Biochemist: The starting design is a 65-residue minibinder against a LysM domain-containing protein from Nectriaceae.

The target sequence is MFSWVQLSLIGLALVSSAIAADECQPSTWRARVMETGGINCRFSTKTGSKIDSETCATIAKEYEITVDTFYELNPRLKGDCKNILPNIRYCVEGFPEPIRAYNGLCGPPHSNATCVGTDKQCCNKNTWMCGDTEDDCHVNCYEGNCY

The binder sequence is QMTLFERVKKRFPNAVVYKEKGKYRFYLPLNDKSGIVFEFEFDDITDEELEEMKEEYEEILRERR

A model of the two together, with the target as the first chain:
Amino acid sequence: MFSWVQLSLIGLALVSSAIAADECQPSTWRARVMETGGINCRFSTKTGSKIDSETCATIAKEYEITVDTFYELNPRLKGDCKNILPNIRYCVEGFPEPIRAYNGLCGPPHSNATCVGTDKQCCNKNTWMCGDTEDDCHVNCYEGNCY
Amino acid sequence: QMTLFERVKKRFPNAVVYKEKGKYRFYLPLNDKSGIVFEFEFDDITDEELEEMKEEYEEILRERR
């Protein structure tokens, strides 16, 4: 939910200085440290020392996301704000990172692990293994770098 | 005349370059559960930018030790 419109309006006033909507200007790339199957978090906020069962809804409202989105970005809450902790950072903008098949086992039998971002990028629907042959990437490609 | 893939692999032999949701990425493992993902929109990344990525990678390694 956005802010591109607001950033554009602010950006017009700050074009020469705010085009670094990231780290330092002018980076055409970004780096993230992430865990497989974790959250690629682009922005987080830190809870205060006083929290309660309404804290998650308060944070979600402040950052213009739904509570369900907040729980999706913070799986350790397990969909229940009773699990929120004080003085801890929680993600308010980002997206889930998929489980990746670094062991080469992909698809529904393997928690829907994706071959994308691993050594061999196509999940074969006959074997449920990642591969890079025409059979893997074209004929029997379930997902990944299919063609 | 080296491809993006070749230029990345020269500097990061363990990386895999791939495209996901319209963005180019490559992944470098830190341990058995995590790694560093570099992300950019276009394949015209310069060698100088790749050296910047290498410095960032090394800085991240230092911070996590």

How does it sit?

Structural biologist: Every structure and binding effect here is computed, not measured. The binder's third strand pairs with a target strand, making backbone hydrogen bonds to target R30, R32 and M34. Binder F38, F40 and the second helix gather around target W29, while the first two strands reach target E97, R100, Y102 and V116. This design is our reference until a variant improves on it and takes over.

Biochemist: What is the expected binding outcome of the binder edits K33L and I36L together?

Structural biologist: Probably diminished binding, so neither is kept. Binder K33, in a loop, shares a backbone hydrogen bond with target T36, and I36 in the third strand grazes target R32 and V33. The variant cannot be placed reliably, and the two effects cannot be separated.

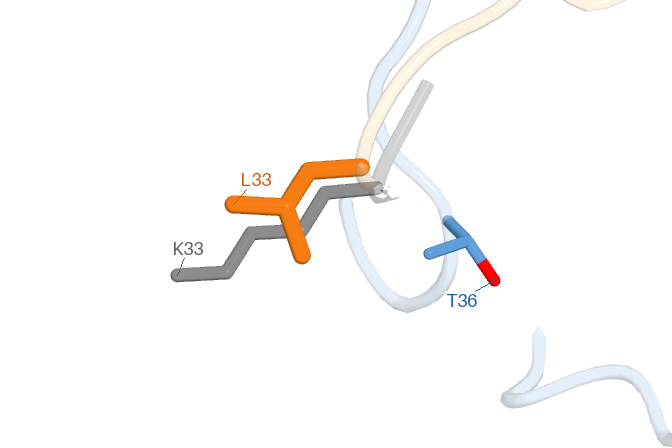
K33L beside target T36, with the old side chain gray, the new one orange and target residues blue. In every panel, a dashed line is a polar contact in that particular model; only those that persist from model to model count as bonds in the text.

Biochemist: Does Y27L strengthen or weaken the complex?

Structural biologist: It is predicted to strengthen it greatly, and becomes the reference. On the second strand, tyrosine rests against target Y102, whereas the smaller leucine meets target R100. The binder shifts, its N14 gaining hydrogen bonds to target Q121 and the D119 backbone as its V16 leaves target T118. The benefit may come from this reseating.

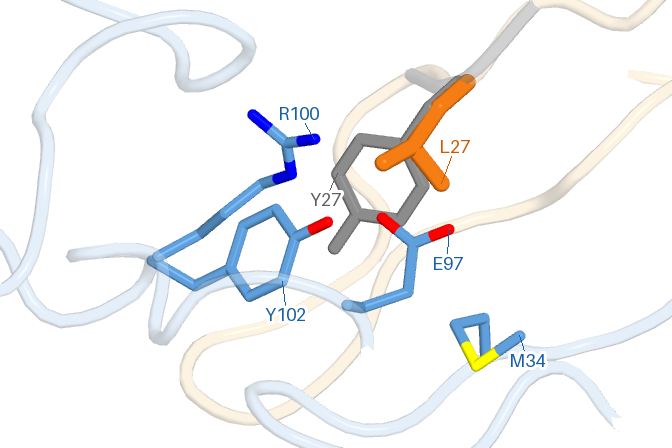
Y27L near target M34, E97, R100 and Y102, with the old binder laid onto the new pose.

Biochemist: Which binds more tightly, the variant with E39D and M53I or the reference?

Structural biologist: The reference, by a wide predicted margin. Binder E39 pairs with the target strand and forms salt bridges to target R30 and R32, while M53 in the second helix contacts target W29. The variant has no dependable placement. Shorter aspartate may miss the arginines, or branched isoleucine may fit poorly against the tryptophan.

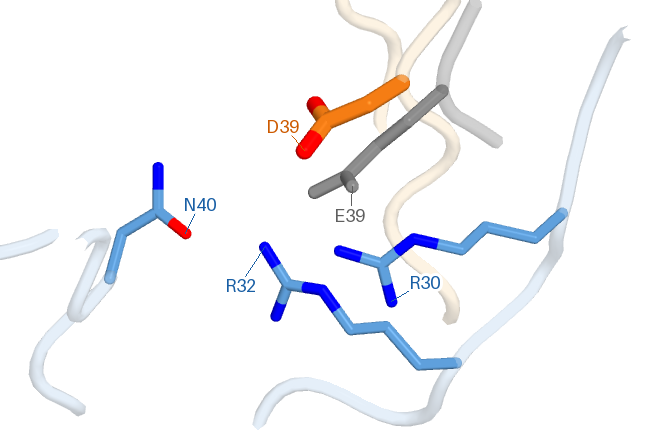
E39D near target R30, R32 and N40, with the variant laid onto the earlier pose.

Biochemist: What should we expect from E56W?

Structural biologist: Probably much weaker binding, so the reference stands. This second-helix glutamate lies against target W29, and tryptophan reaches target A31 too. Elsewhere, binder I45 gains contact with target W29, but binder Y18 loses a hydrogen bond to target E97 and binder P29 leaves target D119. In this design, the added bulk may cost contacts farther away.

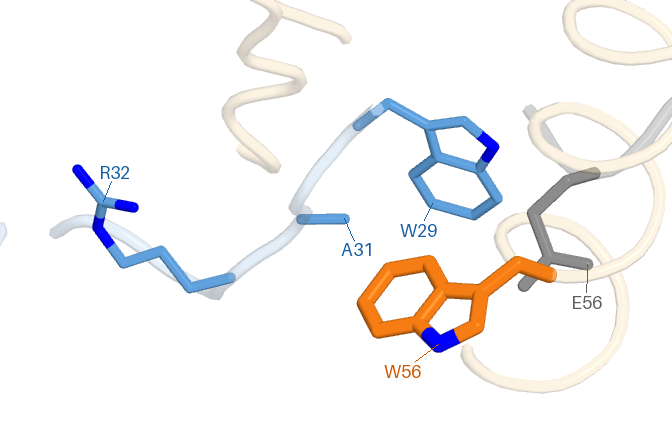
E56W with target W29, A31 and R32.

Biochemist: Does S34D strengthen or weaken binding?

Structural biologist: It weakens predicted binding sharply and is dropped. Binder S34 starts the third strand, lightly brushing target V33 through T36 and Y102. With aspartate, no convincing complex emerges, possibly because its negative charge repels target E35.

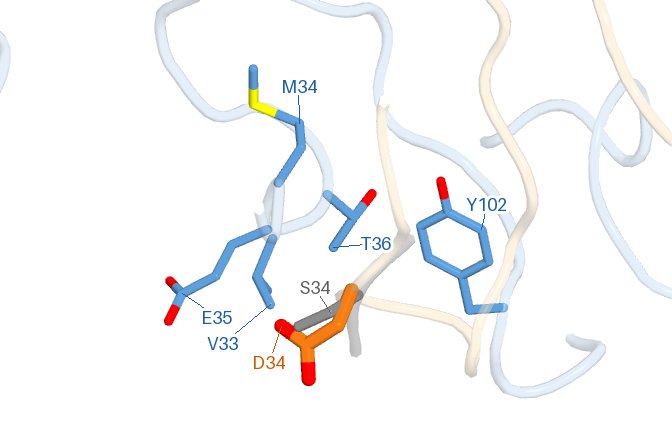
S34D near target V33 through T36 and Y102, overlaid on the earlier pose.

Biochemist: Compare G35P plus I36S with the reference: which binds more tightly?

Structural biologist: The reference is expected to, by far. Binder G35 makes a backbone hydrogen bond with target M34, and binder I36 contacts target A31. The variant's position is uncertain. Proline lacks the backbone NH used in strand pairing and serine removes nonpolar surface, so either could be responsible.

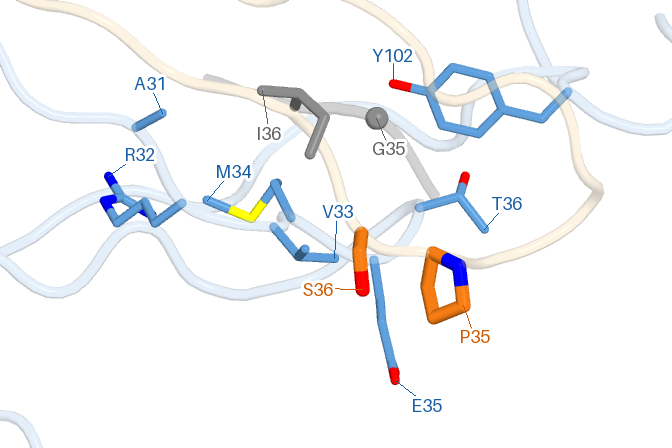
G35P and I36S along target A31 through T36, overlaid on the earlier pose.

Biochemist: What is the likely outcome of F38Q?

Structural biologist: A large predicted loss of binding, so phenylalanine stays. Its ring extends from the third strand against target W29 and A31. The variant finds no reliable pose, suggesting that flexible, polar glutamine cannot replace that aromatic surface.

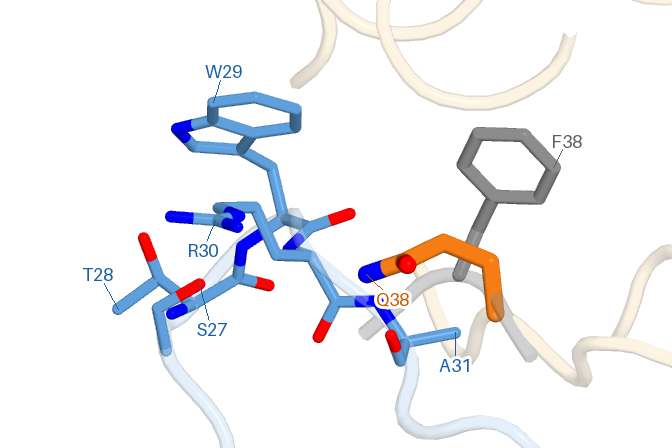
F38Q beside target S27 through A31.

Biochemist: Does L27R strengthen or weaken the complex?

Structural biologist: It strengthens the modelled complex and becomes the reference. Leucine's contact with target R100 gives way to arginine lying against target Y102 and hydrogen-bonding to it. Binder N14 loses its hydrogen bonds, but the binder V17 backbone bonds to target Q121, and binder V16 returns to target T118. A long side chain with a polar tip plausibly suits the tyrosine.

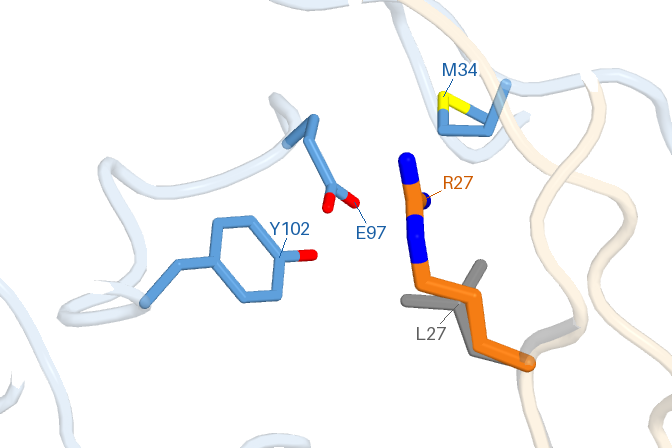
L27R near target M34, E97 and Y102, with the old binder laid onto the new pose.

Biochemist: Which holds the target more tightly, Y18F or the reference?

Structural biologist: The reference, with a large computed advantage. Binder Y18, on the first strand, contacts target V116 and G117. Phenylalanine keeps both and adds target R100. Only the hydroxyl is removed, and the contacts don't explain the loss.

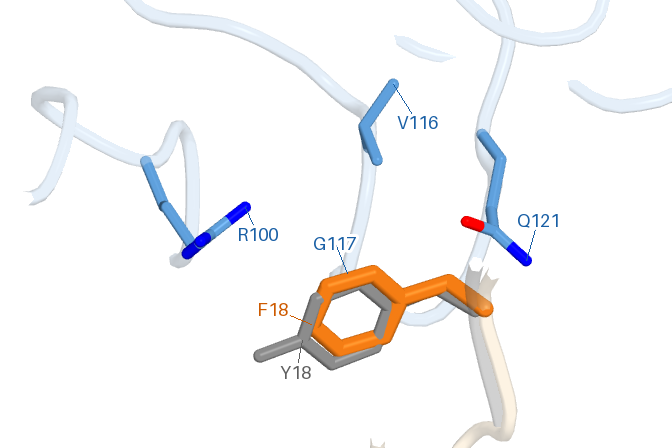
Y18F among target R100, V116, G117 and Q121.

Biochemist: What is expected of N14D with V16K?

Structural biologist: Probably diminished binding, so both loop edits are dropped. Binder position 14 has no consistent target partner either way. At 16, lysine trades valine's contacts with target T118 and Q121 for a salt bridge to target D119, while binder E39 loses its bridge to target R42. The new charge pair may not repay those losses, though neither edit is isolated.

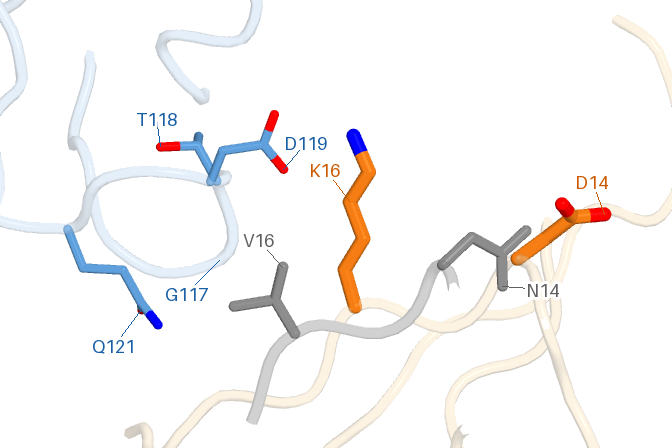
V16K and N14D with target G117, T118, D119 and Q121.

Biochemist: Does V37Y make the complex stronger or weaker?

Structural biologist: Neither, in the prediction, so valine stays. Both residues keep the third strand's backbone hydrogen bond with target R32. Tyrosine adds contact with target M34 and a hydrogen bond to target E97, and the binder E20 and K21 backbones bond to target R42. These additions bring no evident net benefit.

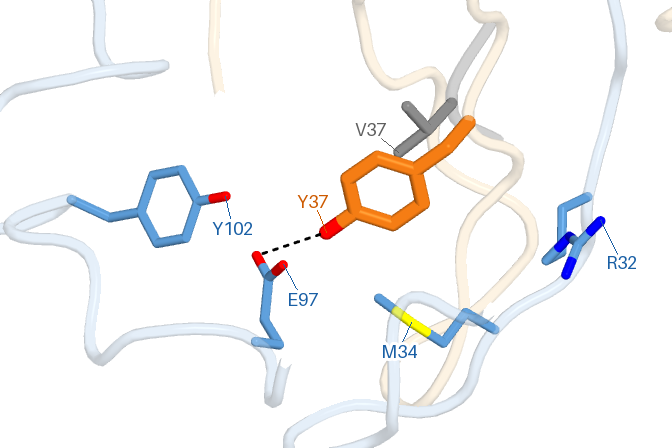
V37Y with target R32, M34, E97 and Y102.

Biochemist: Between F40V and the reference, which binds more tightly?

Structural biologist: The reference is predicted to bind far more tightly. Binder F40, on the third strand, sits against target W29, which valine scarcely reaches. Binder E52 also loses its hydrogen bond to that tryptophan. The large ring probably helps shape the site that holds it.

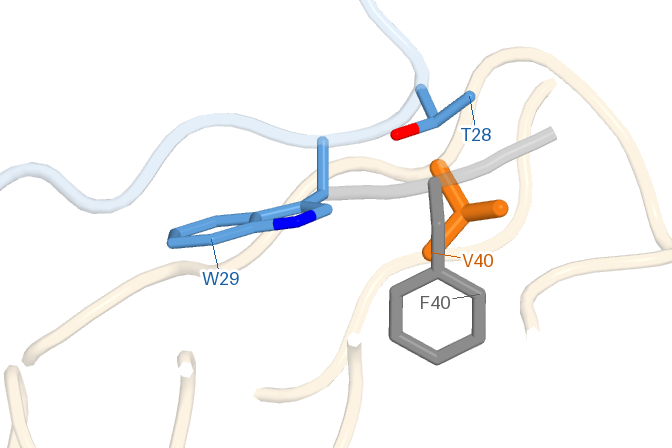
F40V beside target T28 and W29.

Biochemist: And the expected outcome of F40A?

Structural biologist: Probably greatly diminished binding, so it is not kept. Alanine still contacts target W29, but binder E52 again loses its hydrogen bond, and binder K33 and S34 lose contacts with target T36 and E35. A methyl group apparently cannot stand in for the ring, even when it touches the same partner.

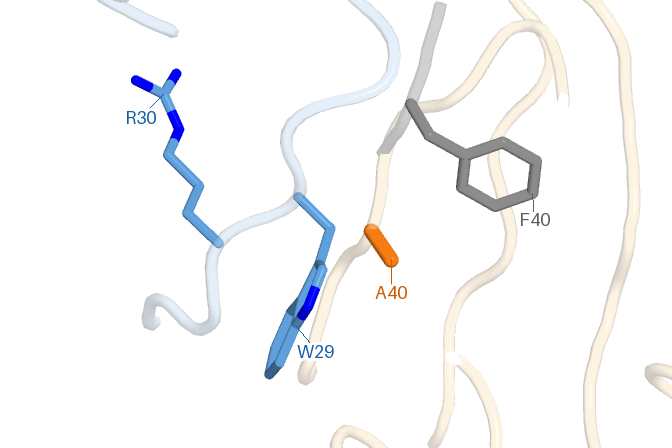
F40A near target W29 and R30, with the old binder laid onto the new pose.

Biochemist: Do K21R and I45M together strengthen or weaken the complex?

Structural biologist: They are predicted to weaken it severely, and neither loop edit is kept. Arginine preserves lysine's contact with target F95. Isoleucine only skims target T28, whereas methionine reaches target W29, and binder E52 loses its hydrogen bond there. Methionine may disturb that site, but the blame cannot be assigned to one edit.

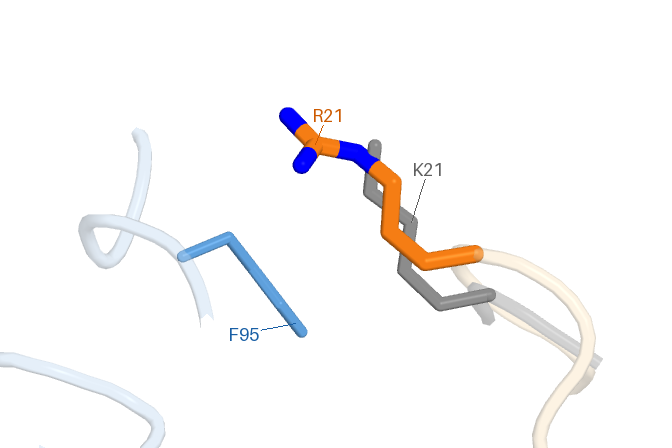
K21R beside target F95.

Biochemist: Which binds more tightly, I36V or the reference?

Structural biologist: Neither; their predicted binding looks equivalent, so isoleucine remains. Both side chains only graze target A31, R32 and V33. Valine is likewise nonpolar and favors strands, which may be why it is tolerated.

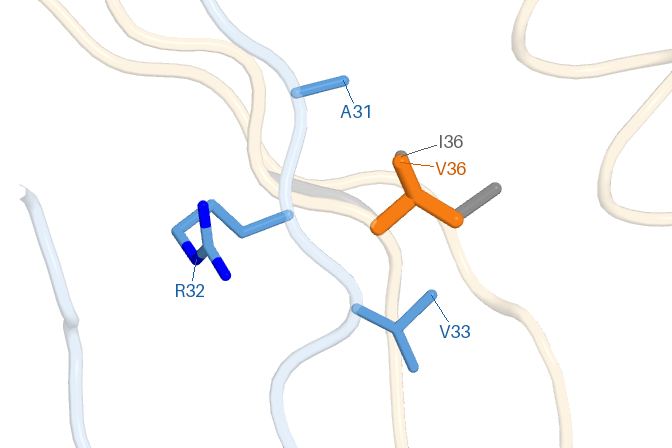
I36V with target A31, R32 and V33.

Biochemist: What outcome is expected for K33A with F38D?

Structural biologist: Probably much weaker binding, leaving the reference unchanged. Binder K33 makes its backbone bond with target T36 and binder F38 lies against target W29 and A31, but the variant has no trustworthy pose. A charge on that nonpolar patch is a likely cause, consistent with F38Q, although K33A may contribute.

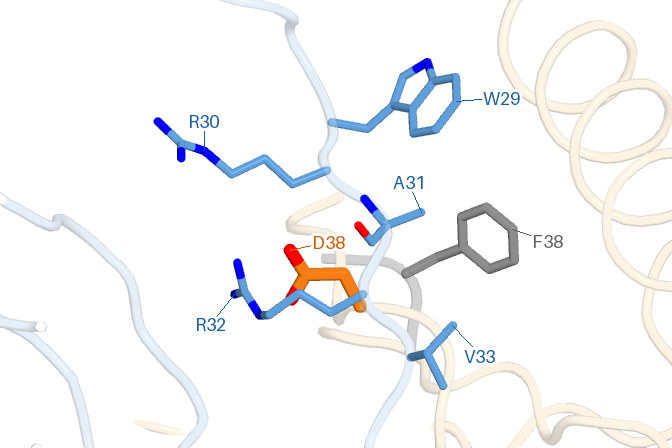
F38D beside target W29 through V33, overlaid on the earlier pose.

Biochemist: Do K19V and E56W together strengthen or weaken the complex?

Structural biologist: They strengthen it in the prediction, and both enter the reference. Binder position 19, on the first strand, hardly meets target V116 before or after. Tryptophan again extends glutamate's target W29 contact to A31, while binder Y18, I36 and I45 gain contacts with target R100, V33 and W29, respectively. E56W alone fares much worse in the design with binder L27, so its effect may depend on binder R27 or V19, or K19V may supply the gain.

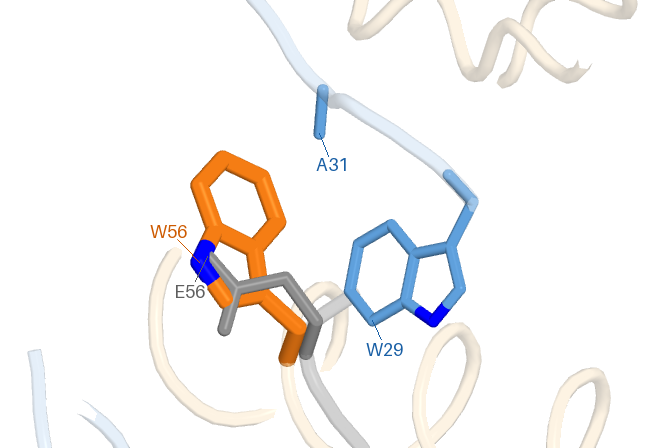
E56W with target W29 and A31.

Biochemist: Compare R27K plus L30Q with the reference: which binds more tightly?

Structural biologist: The reference is predicted to, so both second-strand edits are dropped. Lysine keeps arginine's hydrogen bond to target Y102 but no longer lies against it, instead bridging to target E97 close to the target's positive R100. Glutamine loses most of leucine's contact with target V33. Repulsion or lost nonpolar contact could each account for this.

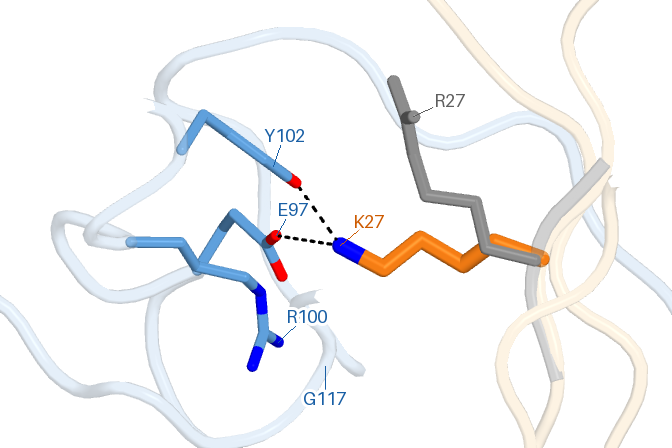
R27K among target E97, R100, Y102 and G117.

Biochemist: Which design is best overall?

Structural biologist: The one carrying K19V, Y27R and E56W, which has a confidently modelled interface and is predicted to bind far better than the start.

Its sequence is QMTLFERVKKRFPNAVVYVEKGKYRFRLPLNDKSGIVFEFEFDDITDEELEEMKEWYEEILRERR

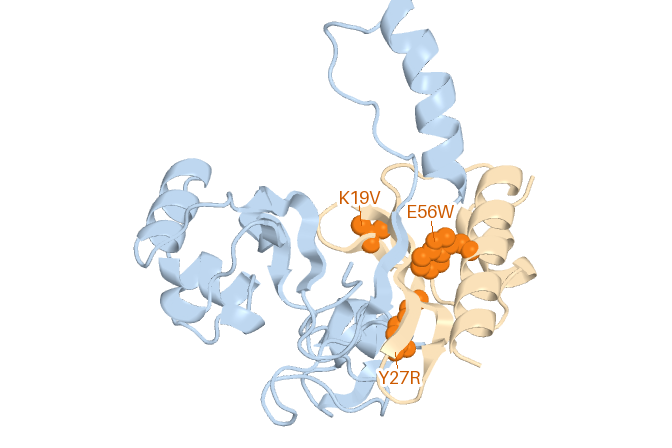
The final complex, with the target pale blue, the binder pale orange and side chains that differ from the start as orange spheres.

Biochemist: So what does this target want from a binder?

Structural biologist: The predictions favor a strand that pairs with the target through the backbones of binder G35, V37 and E39, with that glutamate also reaching target R32 and R42. They favor enclosing target W29 with aromatic binder F38 and F40, supported by binder I45, M53 and a hydrogen bond from E52. Binder W56 joins them, though it is favored only in the design that also has V19 and R27. Elsewhere, the preferred binder has R27 against target Y102, Y18 beside target V116 and G117, and nonpolar V16 and L30 against target T118 and V33.

They argue against shrinking binder F40, making F38 polar, removing the Y18 hydroxyl or putting aspartate at binder position 34. Proline in the pairing strand and a shorter acid at 39 also look risky, though both appear only alongside other edits. An extra contact or salt bridge is not in itself a sign of better predicted binding.